# A minibinder along the sheet edge of TrmN6

The binder covers the edge of a β-sheet, a flanking helix and a largely hydrophobic patch extending to the C-terminal helix of its target, the tRNA (adenine37-N(6))-methyltransferase TrmN6 from Lactobacillales. All structures here are models of the binder with its target, and every binding outcome is a prediction from them rather than a measurement.

Target sequence: MCNPPYFKVDPHSNLNESEHYLLARHEITTNLQEICRSAQSILKSNGRLAMVHRPDRLLDILDTLQRHNLAPKRLQFVYPKREKEANMLLIEAIKDGSTSGFKVLPPLIVHNDDGSYTPELEEIYYGS

Starting binder: DEFELAFRIAYYFVKESPNFVIIIPKGKGVVVAVPVDPKDFRRFRLYYFENGKMELIEEVELSQ

The 64-residue binder pairs its first strand with the target's R48–V52 strand and lays its helix across the sheet, from the target's E92 toward Y125. Its second and third strands face the target helix bearing E34, I35 and I42. Each variant is made from the best design so far and compared with it. Mutations always refer to the binder.

## The rim of the interface

S17D+Q64N leaves predicted binding about the same. In the loop after the binder's helix, S17 lies against the target's R48 and hydrogen-bonds to E92. Aspartate loses that bond and only grazes R48, so its charge finds no firm partner. At the binder's C-terminus, N64 brushes the target's Y125, Y126 and S128, much as Q64 brushed G127. The starting design stays.

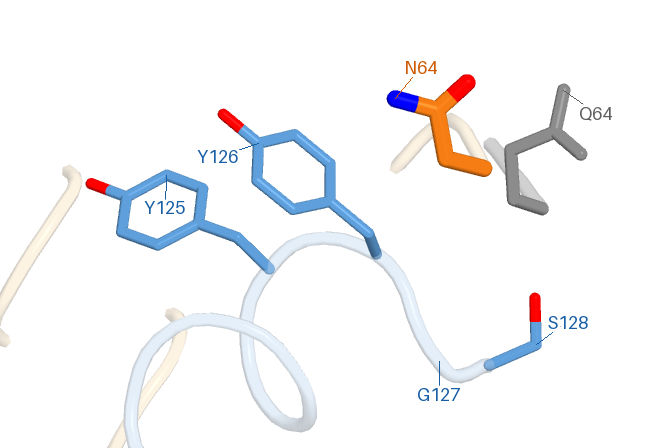
Q64N beside target residues Y125, Y126, G127 and S128, with the old side chain gray, the new one orange and the target's residues blue. In every panel, a dashed line is a polar contact in that particular model; some don't hold up in repeat predictions, and the text doesn't count them.

With D1L+K26L, the modelled interaction is again essentially unchanged. The binder's N-terminal residue, previously without a steady partner, now reaches the target's M88. At the end of the first strand, L26 meets the target's F7, where lysine only skimmed P4. These peripheral hydrophobic contacts bring no evident benefit, and neither mutation is kept.

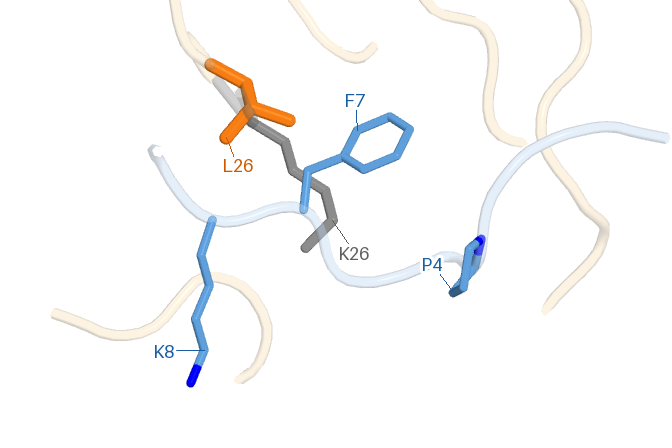
K26L with the target's P4, F7 and K8.

## The binder's helix and the strands beside it

L5M+F49V is predicted to bind better. Early in the binder's helix, L5 rests on the target's Y125, while the longer, flexible methionine also reaches V110 and Y117, plausibly filling this hydrophobic corner more fully. On the third strand, V49 keeps phenylalanine's contact with the target's E34 but gives up S38. The binder's Y12 also loses its hydrogen bond to the target's E123. The mutations' separate contributions are unknown, and both are carried forward.

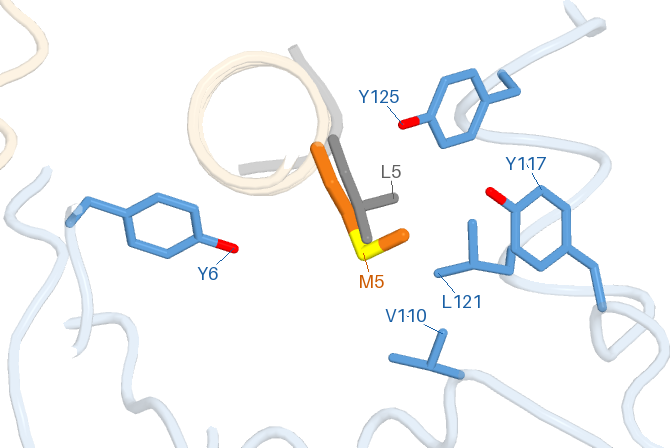
L5M among the target's Y6, V110, Y117, L121 and Y125.

F3A+A10M is expected to be a much weaker binder. Helix position 3 has no steady target contact with either side chain. A10 sits just clear of the target's A50, V52 and L90, and methionine presses against all of them and M51. Meanwhile the binder's I9 loses the target's V78 and M88, and its V14 loses A50. The extra bulk may wedge the helix away from the sheet, although removing F3 could also affect the binder's fold. The pair is dropped.

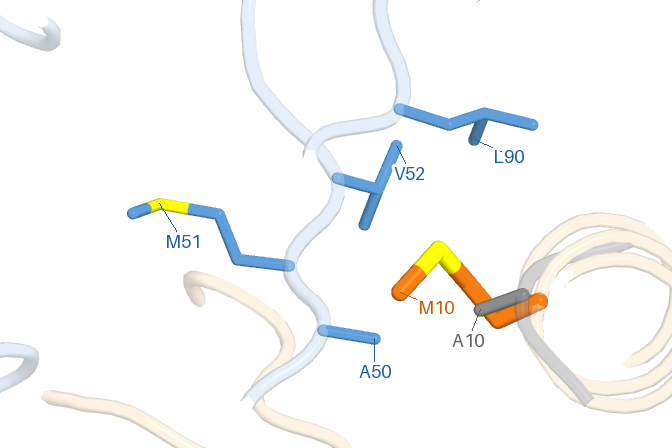
A10M facing the target's A50, M51, V52 and L90.

The modelled interaction gets stronger with F13M+N19Q. Late in the helix, M13 retains phenylalanine's contacts with the target's R74, L90 and E92, including a backbone hydrogen bond to R74, but gives up Q76, I91 and L105. At the start of the first strand, Q19 stays paired with the target's R48, and its longer amide side chain hydrogen-bonds to the backbone of I42 and K44. Such bonds could anchor the strand at the end of the target's helix. The binder's S17 also switches its hydrogen bond from the target's E92 to R48. Both mutations join the best design so far.

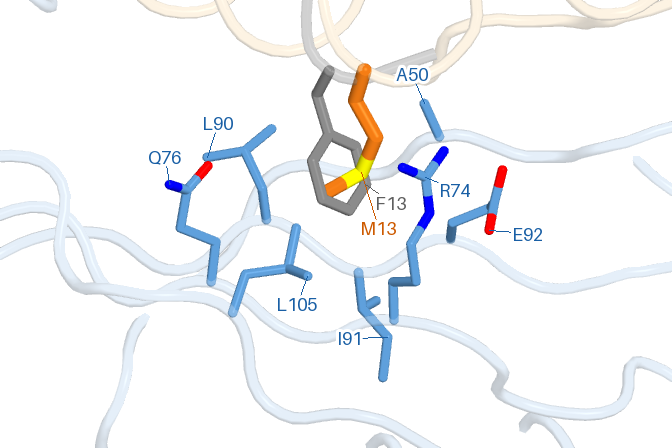
F13M surrounded by the target's A50, R74, Q76, L90, I91, E92 and L105.

F7L+I23A is expected to enhance affinity. Helix position 7 has no steady target contact before or after. In the first strand, A23 preserves the backbone hydrogen bonds to the target's A50 and V52 and still touches I35, but loses isoleucine's contacts with A39 and L49. The contacts do not readily explain the gain. A smaller side chain may let the strands settle together, or L7 may act within the binder. Both are carried forward.

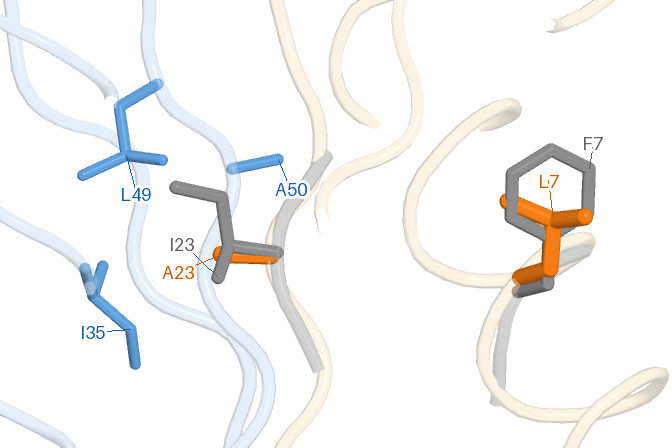
I23A and F7L, with the old binder laid onto the new pose, near the target's I35, L49 and A50.

## The paired strand and its surroundings

F20D+K28D is predicted to bind far worse. In the first strand, F20 lies along the target's R48. Aspartate forms no salt bridge there and instead bonds to that arginine's backbone, while the binder's Q19 now bonds to the backbone of the target's A50, suggesting that the strand has slipped. The binder's M13 and V14 both lose the target's E92. In the following loop, K28 only skims the target's N31, whereas D28 puts a negative charge near E27. Either mutation could be damaging, and both are discarded.

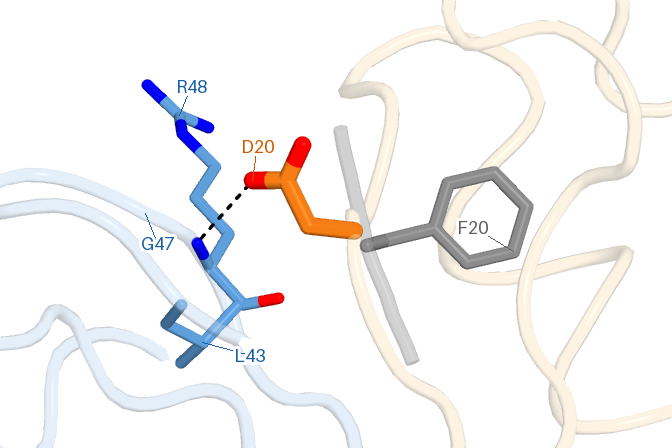
F20D beside the target's L43, G47 and R48.

M13F+Y48R makes little difference to predicted affinity. The restored phenylalanine adds contacts with the target's A50, Q76 and I91, while binder position 48, in the third strand, has no steady target contact either way. Position 13 seems to accept either hydrophobic residue, which hints that N19Q mattered more in the earlier pair, though it is never tested alone. The best design so far keeps M13 and Y48.

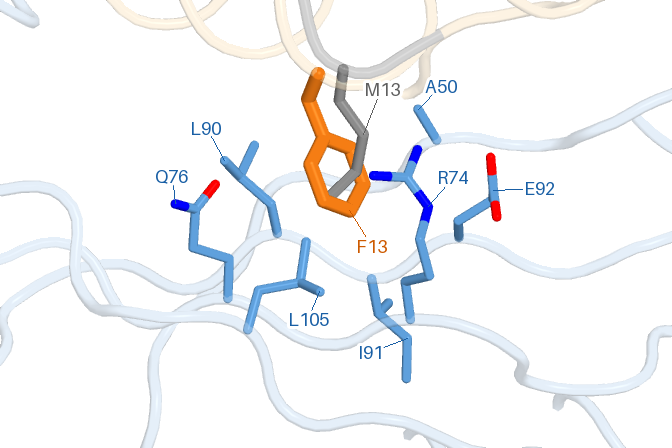
M13F with the target's A50, R74, Q76, L90, I91, E92 and L105.

With V14R+V30T, the modelled interaction gets much weaker. V14, at the end of the binder's helix, fits against the target's A50 and E92. Arginine makes only glancing contact with R74 and E92, and the binder's K15 comes close to the like-charged R74 of the target. On the second strand, T30 keeps valine's contact with the target's I35 and adds a hydrogen bond to N31. Losing the compact fit at position 14 is a plausible cause, and neither mutation is retained.

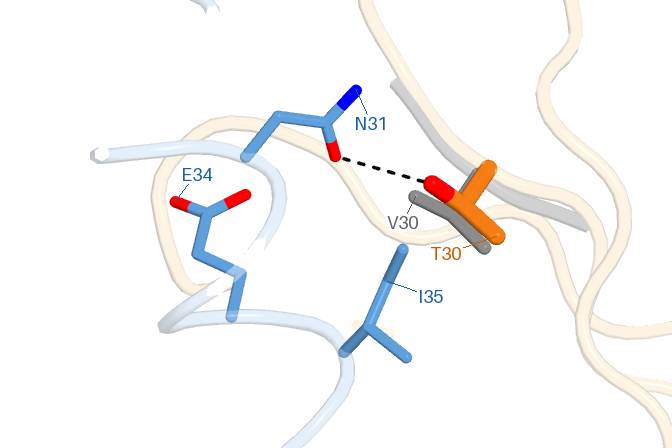
V30T next to the target's N31, E34 and I35.

I22V+I24L is expected to reduce affinity. Both positions are in the paired strand: residue 22 only grazes the target's A50 in either form, and residue 24 touches V52 in both. The binder's P25 does lose V52, but the contacts otherwise explain little. Leucine generally suits strands less well than β-branched isoleucine, and the smaller valine may loosen the binder's own packing. Both isoleucines stay.

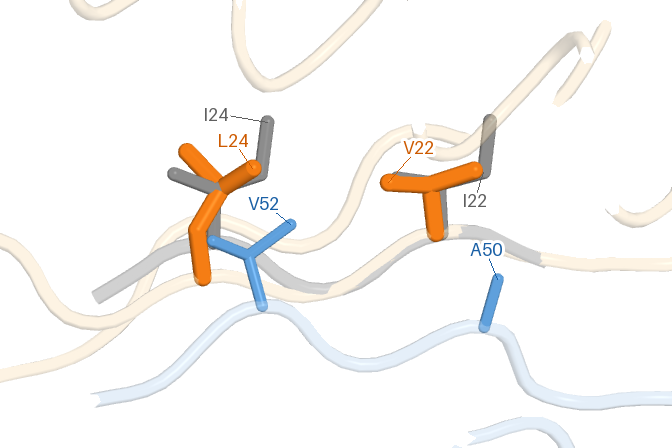
I24L and I22V with the target's A50 and V52.

## The outer positions and the end of the helix

E4V+E50K is predicted to bind about as well as the best design so far. Helix position 4 remains at the fringe of the target's Y125, and third-strand position 50 at the fringe of E34. The charge reversal creates no salt bridge with E34, although one appears between the binder's K28 and the target's E27. The pair is not adopted.

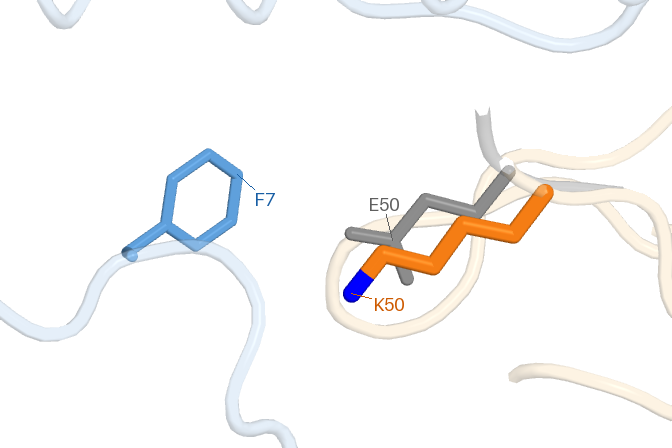
E50K, shown with the target's F7.

V14R+E50K is expected to be a far weaker binder. Arginine again trades valine's snug contact with the target's A50 and E92 for a loose approach, and the binder's Y12 loses its hydrogen bond to the target's E123. K50 remains marginal to the target's E34. Since E50K is tolerated in the previous variant and both V14R variants fare badly, arginine is the likely cause. It is probably too long for this site, and it brings positive charge near the target's R74. The variant is set aside.

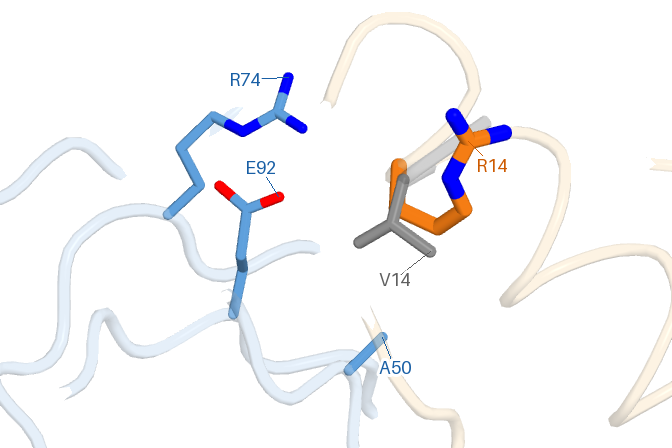
V14R near the target's A50, R74 and E92.

## The center of the interface

A23L+P25V is expected to reduce affinity sharply. In the paired strand, L23 reaches beyond the target's I35 to L49 and M51. V25, which has the backbone NH that proline lacks, hydrogen-bonds to the target's V52 and touches I35 while still meeting H53. However, the binder's S17 loses its hydrogen bond to the target's R48, and its V49 loses E34. Crowding at position 23 would fit the earlier gain with alanine, but losing proline's rigidity could matter too. A23 and P25 remain.

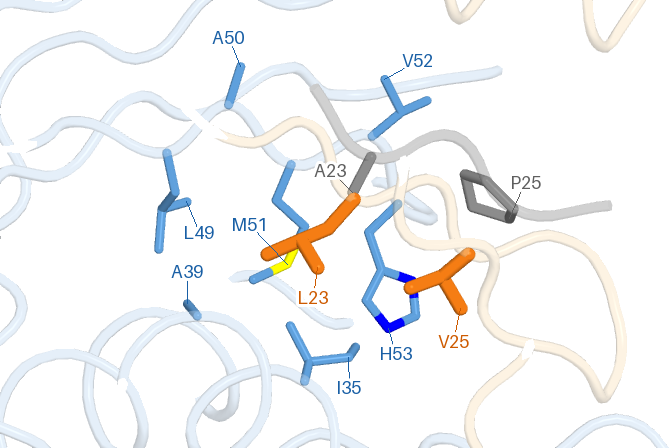
A23L and P25V along the target's I35, A39, L49, A50, M51, V52 and H53.

I9L+Y12F leaves the modelled interaction at a similar strength. In the middle of the binder's helix, L9 keeps isoleucine's contacts with the target's L90, L108 and I124 and adds V78 and L121. F12 still lies against the target's E123 and I124, but has no hydroxyl to bond with E123. That bond may be dispensable, or its loss may be offset by the leucine. Neither mutation is taken up.

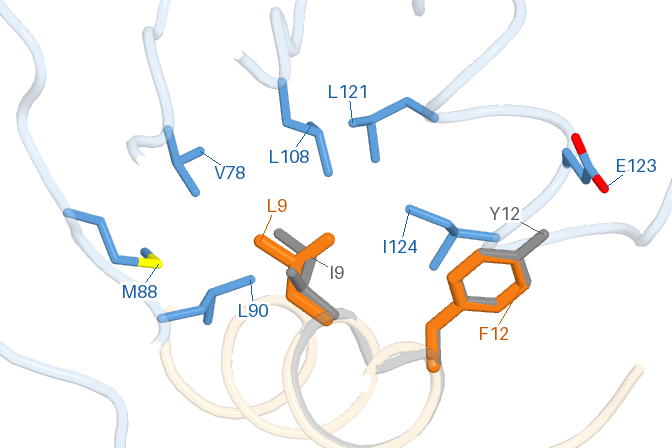
I9L and Y12F with the target's V78, M88, L90, L108, L121, E123 and I124.

F20L+E55V is predicted to bind worse. Leucine only brushes the target's L43 and R48, where phenylalanine lay firmly against R48, and the binder's neighboring V21 loses the target's A39 and L49. Position 55, on the fourth strand, has no steady target contact either way. A flat aromatic ring probably suits the arginine better, although an indirect effect of E55V is possible. The variant is dropped.

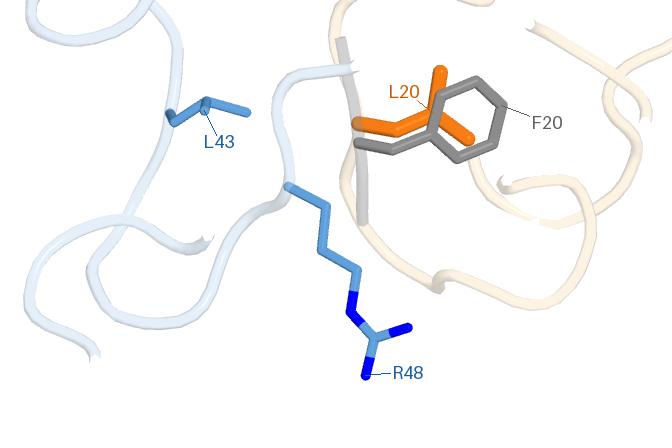
F20L beside the target's L43 and R48.

The modelled interaction also gets weaker with M13E+F20Y. The binder's E13 forms a salt bridge with the target's R74 and keeps methionine's contact with L90, but sits close to the like-charged E92. Y20 preserves the ring contact with the target's R48. Elsewhere, binder residues I9, P25 and V34 lose the target's L90, V52 and I42, respectively. Repulsion and the cost of burying a charge may outweigh the salt bridge, though tyrosine's part is not isolated. Neither mutation is kept.

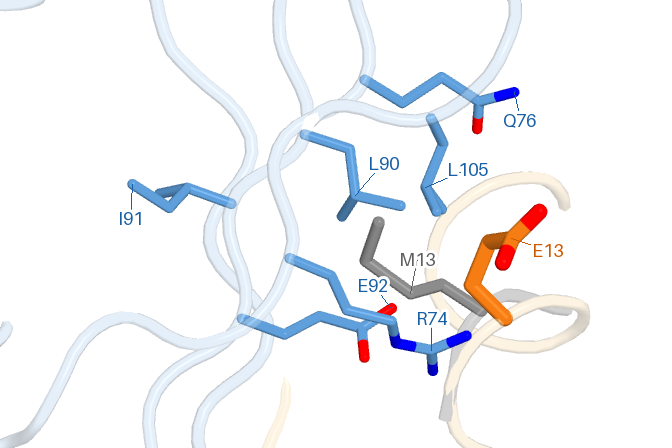
M13E among the target's R74, Q76, L90, I91, E92 and L105.

## The final design

The best design overall combines L5M+F49V, F13M+N19Q and F7L+I23A. It is predicted to bind far better than the starting design, and its interface is modelled with confidence.

Final binder: DEFEMALRIAYYMVKESPQFVIAIPKGKGVVVAVPVDPKDFRRFRLYYVENGKMELIEEVELSQ

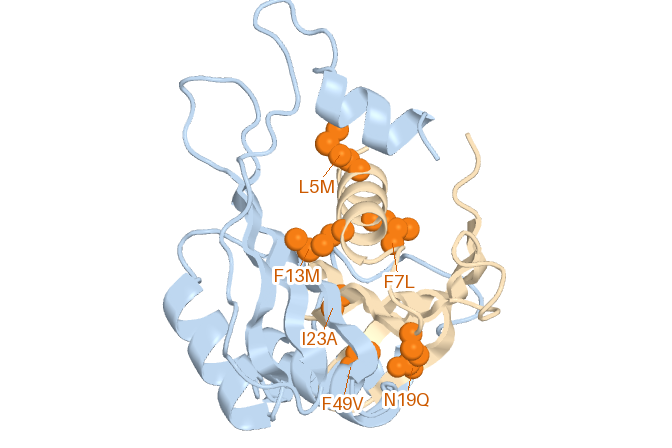
The whole final complex, with the target pale blue, the binder pale orange and the side chains that differ from the start as orange spheres.

## What the target wants from a binder

The predictions favor a strand whose backbone at binder positions 19, 21 and 23 pairs with the target's R48, A50 and V52. Along it, they favor glutamine at 19 to reach the backbone of the target's I42 and K44, phenylalanine at 20 against R48, valine at 21 among the target's hydrophobic side chains, and a small residue at 23. The binder's I22, I24 and P25 appear worth preserving, while its V30, V34 and V49 cover the target's flanking helix.

On the binder's helix, the models favor methionine at 5 for the target's V110, Y117 and Y125, isoleucine or leucine at 9 for L90 and L108, and an aromatic ring at 12 against E123 and I124. Methionine or phenylalanine suits 13, with a small residue at 10 and compact valine at 14.

The clearest thing to avoid is arginine at 14. Bulk at 10 or 23, acids at 13 or 20, and leucine at 20 also accompany weaker predicted binding, though each is seen only with a second mutation. Extra contacts at the rim bring no clear predicted gain.